# Designing a minibinder against a Stomatobaculum HAD hydrolase

The target is a family IA hydrolase of the haloacid dehalogenase (HAD) superfamily, from Stomatobaculum. The site combines charged helical surfaces with two loops that expose backbone groups and nonpolar side chains. A 66-residue minibinder faces it with its second and third helices.

Target sequence: MIKAIIFDLDDTLYNFKAAQRAGADAWAAYAKEQFQLPEEQTRREIEALIAEQAEKMGPIAASHNRVLRAELWLAKRNLPVFPHATALAERYWQALLDAMVPQEGAVEMLRDLQMRGFLIGIGTNMTAYVQYKKIEKLGLGDIVDFIVTSEECGVDKPLRHFFKYSAKKANETLARAGRAERIEMNEILFVGDSVKHDLEGAHAAKMQALLFDPENAHPEEEERIQRFSELPEVLKRLSAEM

Starting binder: MTSEEKIKKAKELLKRYSSDKEIRLILERLLEILESSDEGNEASQERIDDLFEDAIDMGEKWEREQ

Predicted structure:
């Protein structure tokens, strides 16, 4: 029986792809205002840095840190890092936060799971501060029981330590609430939009996993949903099989 | 295993699997932790063990798929 459900945040509970475009636009606007640089070229340059930062910093939260990305960008352009690195990161995140829209049906689904007694967590590859702000912006603070960021546990998904850390934090959350029950790895359902990071990562750590695939990019995948309204039927099926 | 033995093992795995970018990055992270860590920390040891397990499993899969 599933007792805890852990959700990826970006592109699962809200449309990160759309919201990050607002962040990129704000960065590019700052660069135009401060340095007279073309906005479209700036957007292309910061997009290219995603892979470079990941290769430089590895499968850890530092590879997602926008202050560090801004430093890389400023250095390549031979521009002053101070105060521009923090200004760029702040403009990026504020615009992203302002542009966030919850994924259709996500908040309703989370409230239903809460009413059914599931322990609800977030598991996400990112620095902690901004992911806490995203949870607050989405109005999820009274629903989510715990969050794990890759910053806290020291590695990104799909590395198995992330998932083991998440299970440990789920049980610590129960203990702090005065509950004696212990949740096993196979009693946790991990739900996310990435086959590699969420589905395969959770399976390697012996969790149950479910792909959120609203655009039907993976029709061959057996463990998937396209809408959160499908989740209750999946949970019923998993309980019958367990 | 001692710290030196773990570092040697991680370097051997890196030599064997470095042509795969993802496995290489995992092993590089593992070496960073091993070369900088306080070896007495149980939480660090759990992360080290998990990273070795990931690298070995992924390397074995990579070899089967060659």
């Amino acid at each position: 029986m599933i007792k805890a459900i852990i959700f990826d945040l970006d592109d699962t509970l809200y449309n990160f792809k759309a919201a990050q475009r607002a962040g990129a636009d704000a960065w590019a606007a700052y660069a135009k205002e401060q340095f007279q640089l073309p906005e479209e070229q700036t957007r292309r340059e910061i997009e290219a840095l995603i892979a470079e930062q990941a290769e430089k910093m590895g499968p850890i939260a530092a590879s997602h840190n926008r202050v560090l990305r801004a430093e890389l960008w400023l250095a390549k352009r031979n521009l002053p890092v101070f105060p521009h690195a923090t200004a760029l990161a702040e403009r990026y995140w504020q615009a992203l936060l302002d542009a966030m829209v919850p994924q259709e049906g996500a908040v309703e689904m989370l409230r239903d799971l809460q009413m059914r007694g599931f322990l609800i967590g977030i598991g996400t590859n990112m620095t902690a501060y901004v992911q806490y702000k995203k949870i607050e912006k989405l109005g999820l603070g009274d629903i989510v029981d715990f969050i794990v960021t890759s910053e806290e546990c020291g590695v990104d998904k799909p590395l198995r330590h992330f998932f083991k850390y998440s299970a440990k934090k789920a049980n610590e959350t129960l203990a702090r609430a005065g509950r004696a029950e212990r949740i096993e790895m196979n009693e946790i359902l991990f739900v996310g939009d990435s086959v590699k990071h969420d589905l395969e990562g959770a399976h390697a750590a012996k969790m149950q996993a479910l792909l959120f695939d609203p655009e039907n990019a993976h029709p061959e995948e057996e463990e998937r949903i396209q809408r959160f309204s499908e989740l209750p039927e999946v949970l019923k099926r998993l309980s019958a099989e367990m | 295993m001692t710290s030196e033995e773990k570092i040697k093992k991680a370097k051997e795995l890196l030599k064997r699997y470095s042509s795969d970018k993802e496995i290489r990055l995992i092993l590089e992270r593992l070496l960073e932790i091993l070369e900088s860590s306080d070896e007495g920390n149980e939480a660090s040891q759990e992360r080290i063990d998990d990273l070795f397990e990931d690298a070995i499993d992924m390397g074995e899969k990579w070899e089967r798929e060659q």

Binder helix 2 lies along target residues A54 to I60 and reaches G154, L159 and K196. Helix 3 meets target V155 and L159 and a basic patch of R160, H161, K164 and K168. All structures and outcomes here are computed predictions, untested by experiment. Each trial edits the best binder so far, called the template, and is compared with it.

## The charged edges of helix 2

Trial 1 makes E22Q, replacing a glutamate that forms a salt bridge with target K196. Provided E22Q is present, the binder's hold is predicted to loosen, so the template stays. Glutamine still hydrogen bonds to K196, and binder E46 gains contact with target H161. The likely cost is the negative charge, which a neutral amide cannot supply to the lysine.

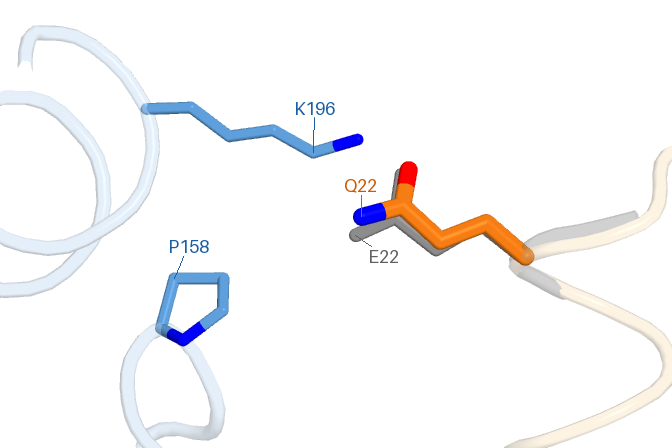
E22Q beside target P158 and K196, with the old side chain in gray, the new one in orange and target residues in blue. These views use one predicted model apiece and draw its polar contacts as dashes; the discussion ignores those that don't recur across predictions.

Trial 2 makes E28K, reversing a charge that has no stable partner on the target. As I read the prediction, this is a non-event for binding, and it is not kept. The lysine only grazes target E55, probably too little for the opposite charges to matter.

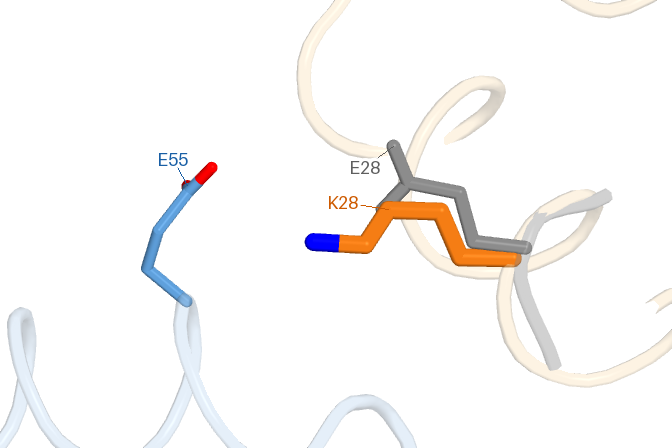
E28K with target E55.

## Helix 3 and the basic patch

Trial 3 makes R47Q, where the arginine rests against target V155 and H161. With R47Q introduced, predicted affinity holds about steady, and the template is unchanged. Glutamine keeps the H161 contact and gives up V155, suggesting that this position can do without a positive charge.

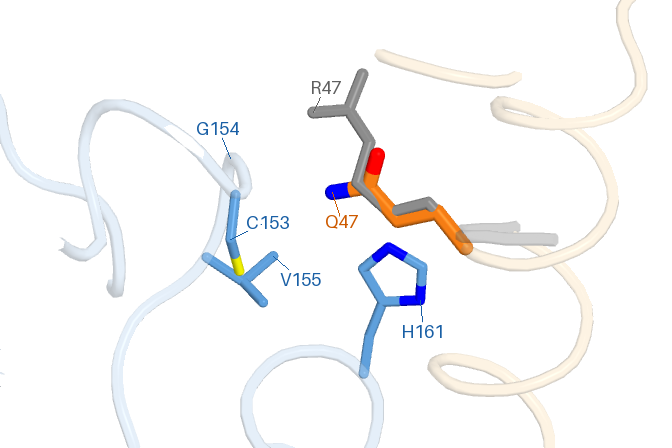
R47Q with target C153, G154, V155 and H161.

Trial 4 makes L51G, removing a leucine that just brushes target V155 and L159. Where this edit is made, computed affinity slips, so leucine stays. Glycine makes no lasting target contact, although binder K61 gains a salt bridge to target E200. The small lost contacts explain little; glycine may instead destabilize helix 3 or leave a packing gap.

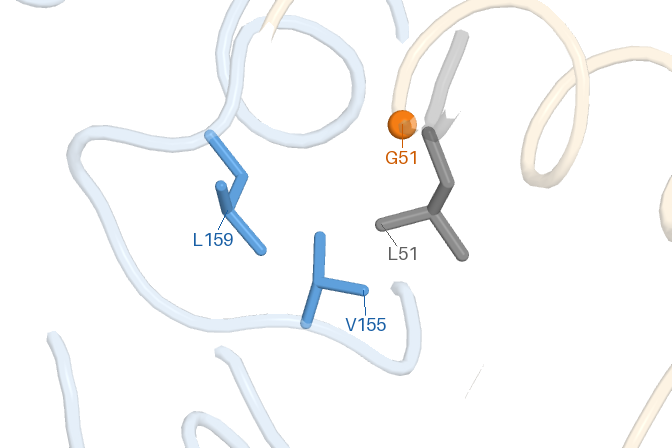
L51G with target V155 and L159.

Trial 5 makes R29L/D50Q/E53Q. On helix 2, R29 lies against target I60 and hydrogen bonds to the G154 backbone. Binder D50 nestles among target R160, H161 and K164, with a hydrogen bond to H161 and a salt bridge to K164, while binder E53 leans on R160 and pairs with its charge.

It would seem that these edits leave predicted affinity far lower, and they are discarded. The binder can no longer be placed reliably, so there are no new contacts to read. Removing two acids opposite a basic patch is a plausible cause, but this trial cannot single out an edit.

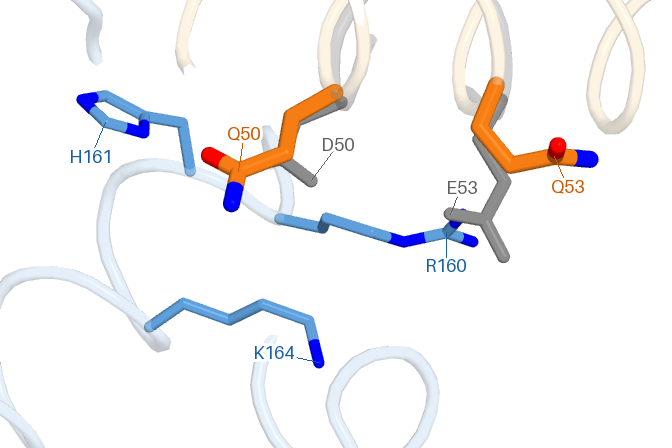
D50Q and E53Q with target R160, H161 and K164.

Trial 6 makes L25Q/R47M/D50H. Binder L25, on helix 2, touches target E55; R47 meets V155 and H161; and D50 engages the basic patch. Provided all three edits are present, the modelled hold stays much the same, and none is kept. Q25 hydrogen bonds to the target A54 backbone, and M47 lies against G154 and H161. H50 touches H161 and K164 and keeps the H161 hydrogen bond, but the salt bridge and R160 contact are gone. Gains and losses may be cancelling.

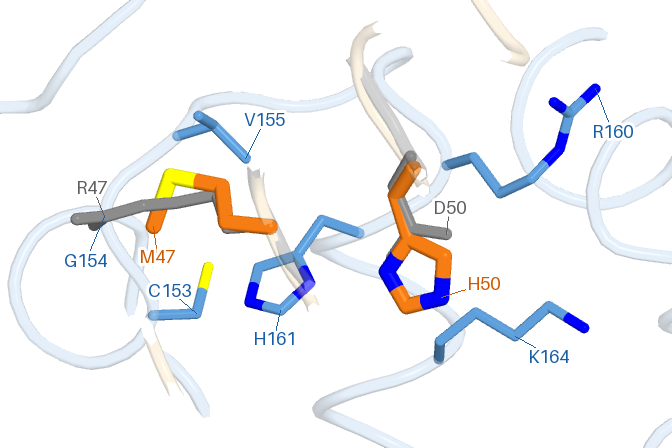
D50H and R47M with target C153 to V155, R160, H161 and K164.

## The loop before helix 2

Trial 7 makes D20N at a loop residue with no persistent target contact. The way I see it, this is a predicted gain for binding, and D20N enters the template. Asparagine makes no steady contact either, so direct interactions do not explain the result. An effect on loop shape or local charge is possible.

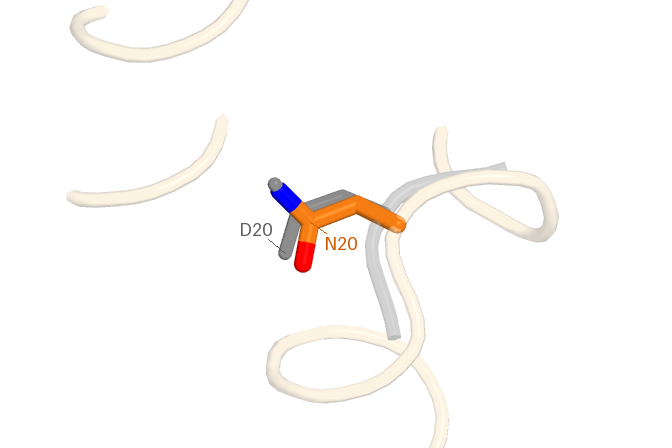
D20N, with no target residue close enough to draw.

## Around target H161

Trial 8 makes D50H alone, replacing the aspartate that bonds to target H161 and K164. With D50H introduced, predicted affinity falls, and the edit is dropped. Histidine touches R160, H161 and K164 and retains the H161 hydrogen bond, which points to the missing salt bridge as the cost. Its companion edits may have offset this in trial 6, though the template also differed.

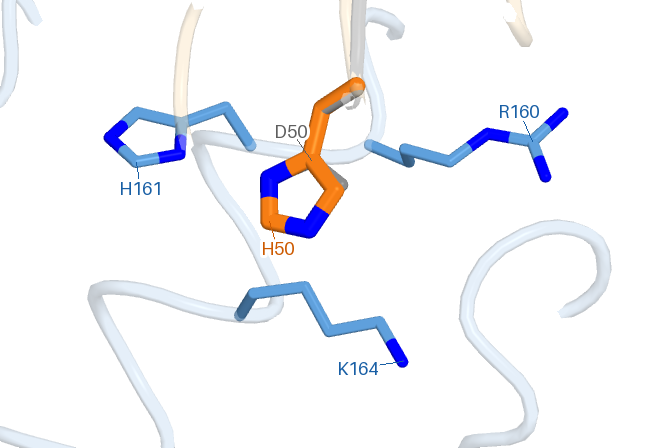
D50H with target R160, H161 and K164.

Trial 9 makes D50Q at the same aspartate facing the basic patch. Where this edit is made, computed affinity drops sharply, so D50 remains. No dependable bound arrangement emerges, and this edit alone could account for trial 5. Lost charge probably contributes, but histidine also loses the salt bridge and costs less, perhaps because its ring preserves packing and hydrogen bonding.

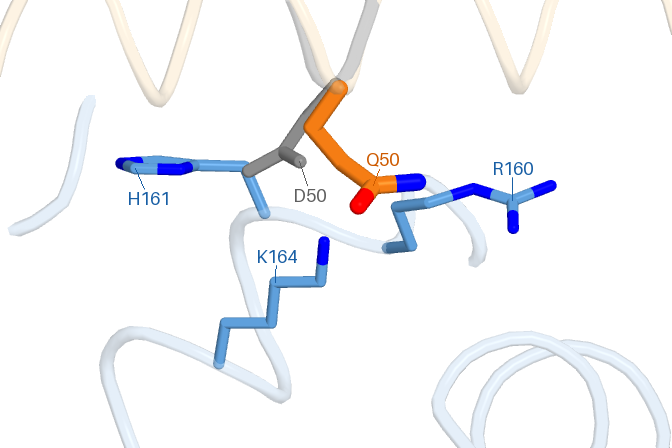
D50Q laid onto the earlier design's pose, with target R160, H161 and K164.

Trial 10 makes R47L. In the current template, the arginine touches target V155 and H161 and also hydrogen bonds to the C153 backbone. It would seem that R47L leaves predicted affinity higher, and it joins D20N in the template. Leucine gives up the hydrogen bond but still meets V155 and H161. A compact nonpolar side chain probably covers this surface without the cost of stripping water from arginine or glutamine.

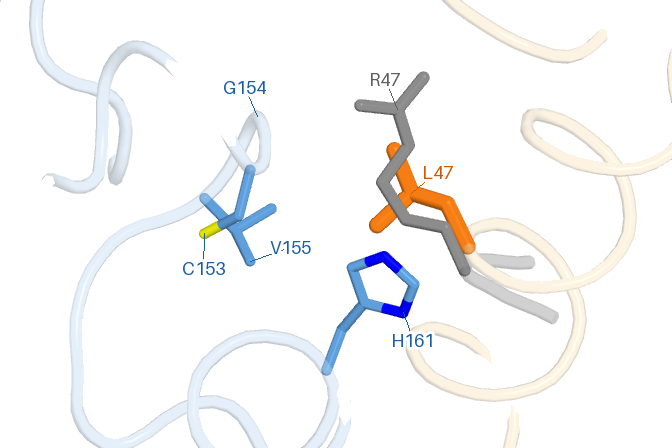
R47L with target C153, G154, V155 and H161.

## Helix 2 and the target loops

Trial 11 tries E28K on this newer template, where the glutamate still lacks a regular partner. Provided E28K is present, the binder's hold is expected to stay about level, and the edit is left out. K28 finds no stable contact either. Binder K21 regains a salt bridge to target E55 seen in the starting design, apparently to little effect.

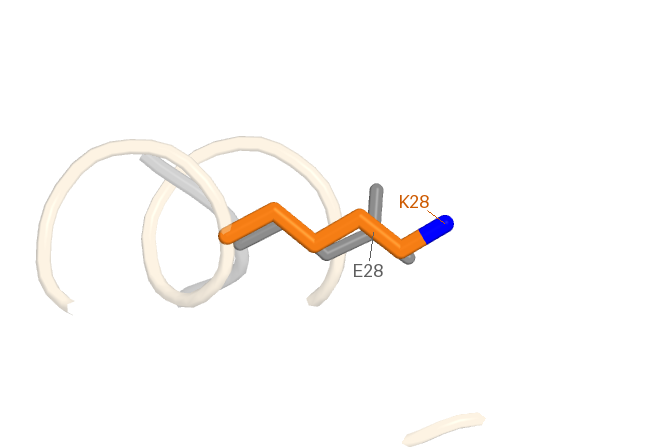
E28K, with no target residue near enough to show.

Trial 12 makes R29Y/E32R/I33V. Binder R29 touches target I60 and bonds to the G154 backbone, whereas E32 and I33 have no sustained target contact. To my eye, the combination is a gain for modelled binding, and all three edits are carried forward.

Y29 keeps the G154 hydrogen bond and spreads across target P59, I60 and V155. R32 hydrogen bonds to the target M57 backbone, while V33 stays out of steady contact. Elsewhere, binder K21 pairs with target E55, and binder L47 loses contact with V155. Tyrosine's ring and hydroxyl plausibly suit nonpolar loops with exposed backbone, but the credit cannot be divided among the edits.

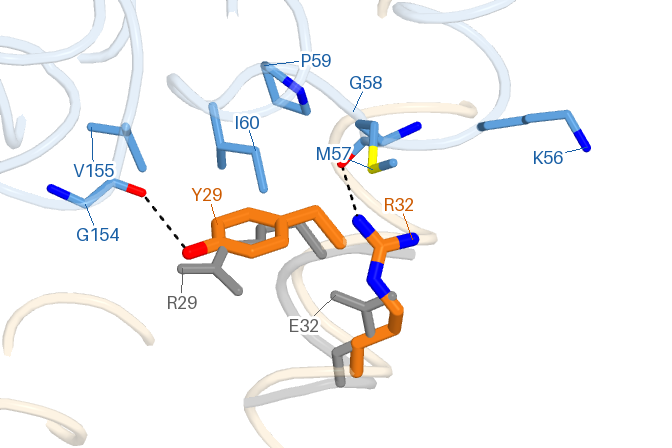
R29Y and E32R with target K56 to I60, G154 and V155.

## The flanks of binder D50

Trial 13 makes E53A, trimming the glutamate that lies against target R160 and forms a salt bridge with it. With E53A introduced, predicted affinity holds roughly steady, and the template keeps E53. Alanine still touches R160. The bridge may be dispensable because binder D54 and D57 also pair with that arginine.

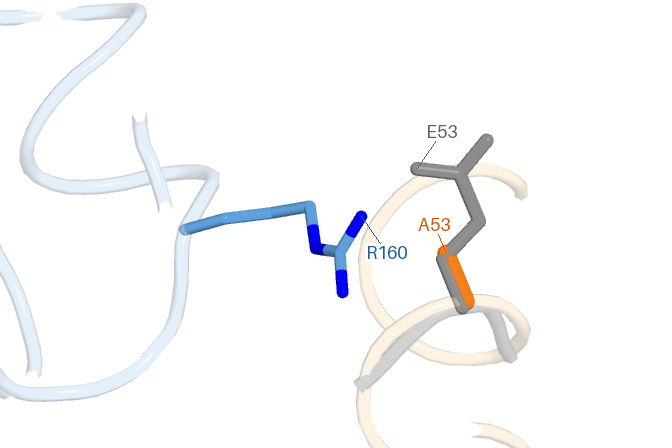
E53A with target R160.

Trial 14 makes L47Y, where leucine now rests on target H161. Where tyrosine goes in, modelled affinity slips, so leucine stays. Y47 touches target G154, V155 and H161 and hydrogen bonds to the G154 backbone. Binder E22 adds packing against target K196, as does binder L25 against target A54 and G58. However, binder Y29 loses its G154 bond and V155 contact, and binder R24 loses its salt bridge to target E55. The two tyrosines seem to compete for one loop, so the new contacts come at a neighbor's expense.

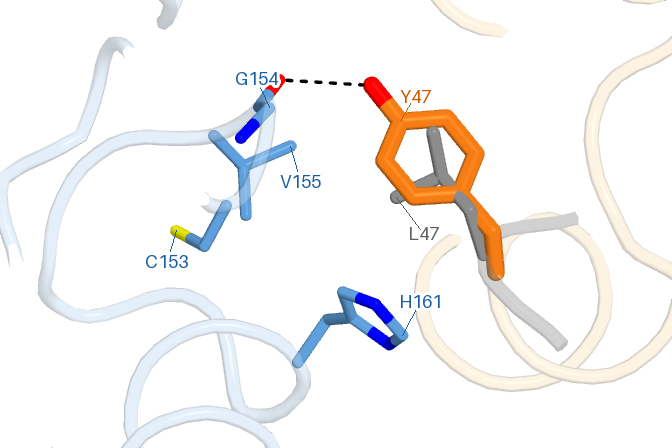
L47Y with target C153, G154, V155 and H161.

## Behind the contact face

Trial 15 makes K11R on helix 1, where lysine has no consistent target contact. It would seem that K11R leaves computed affinity about where it was, and it is not adopted. Arginine keeps the charge and likewise finds no partner, which probably explains the indifference.

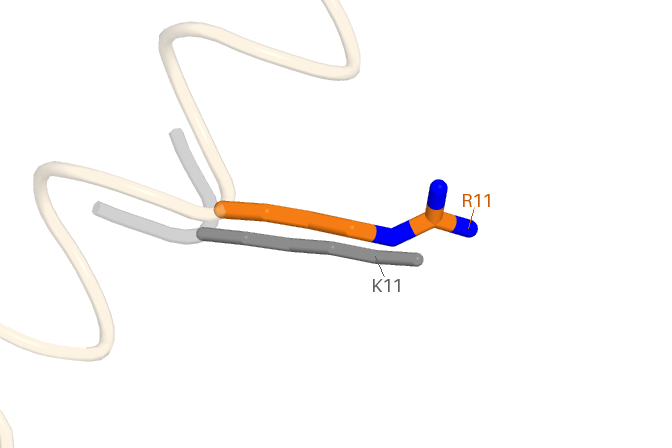
K11R, with no target residue within drawing distance.

Trial 16 makes L30A at a helix 2 leucine that does not regularly touch the target. Provided L30A is present, the predicted hold is largely maintained, and the template stands. Alanine makes no lasting contact either, so the interface appears not to depend on bulk here.

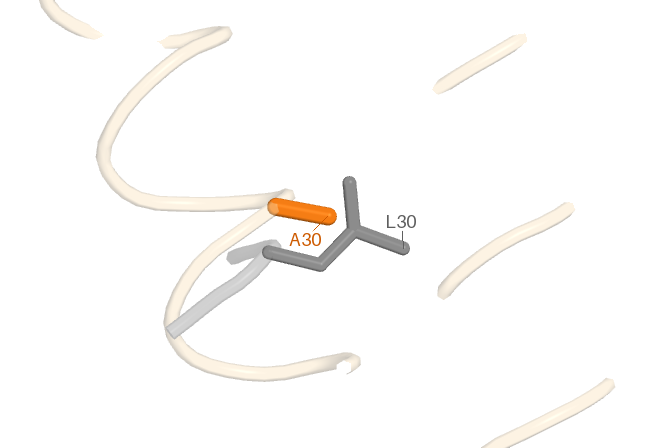
L30A, with no target residue close enough to appear.

## Facing target E55 and K196

Trial 17 makes E22D/L25Q/E28K. Binder E22 pairs with target K196, L25 rests on target E55, and E28 has no stable partner. The way I see it, the set is a non-event for predicted binding, and it is not kept. D22 preserves the K196 salt bridge, consistent with charge mattering more than length. Q25 touches and hydrogen bonds to E55, and binder E46 gains contact with target H161. K28 forms a salt bridge to E55 as binder K21 loses its own, so E55 may simply be trading partners.

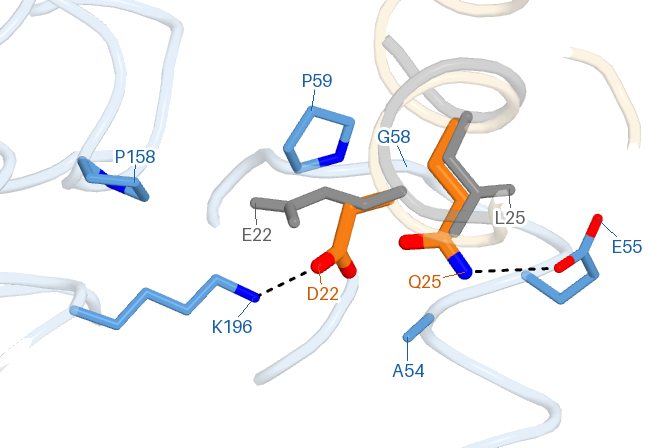
L25Q and E22D with target A54, E55, G58, P59, P158 and K196.

## The whole interface

The best design is the template from trial 12, carrying D20N/R29Y/E32R/I33V/R47L. It is predicted to bind far better than the starting binder, and its interface is modelled with confidence.

Final binder: MTSEEKIKKAKELLKRYSSNKEIRLILEYLLRVLESSDEGNEASQELIDDLFEDAIDMGEKWEREQ

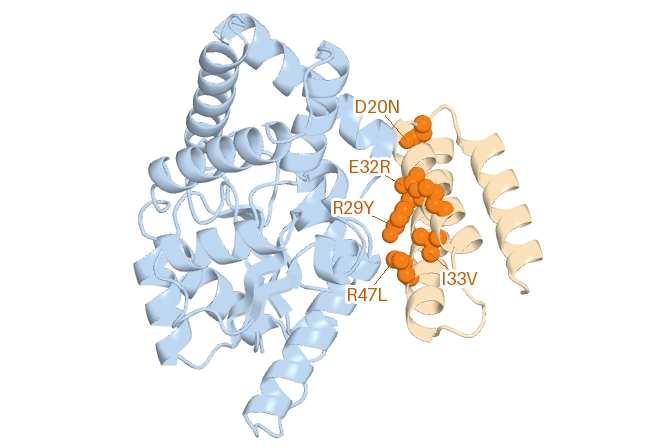
The final complex, with the target in pale blue, the binder in pale orange and side chains that differ from the start as orange spheres.

The predictions favor an acidic face on binder helix 3 opposite the target's basic patch, above all aspartate at 50 beside target H161 and K164. Binder E46, D54 and D57 add salt bridges that were not tested, while the one from E53 appears expendable. At binder position 47, leucine fares best of the residues tried.

On helix 2, they favor an acid at 22 for target K196, and Y29 and R32 against the target loops, a pair tested only together with V33. Asparagine is preferred to aspartate at loop position 20, while rearranging partners around target E55 brings no clear gain. The changes to avoid, by these predictions, are neutralizing binder position 22 or 50, putting glycine at 51, and placing a tyrosine at 47 alongside Y29.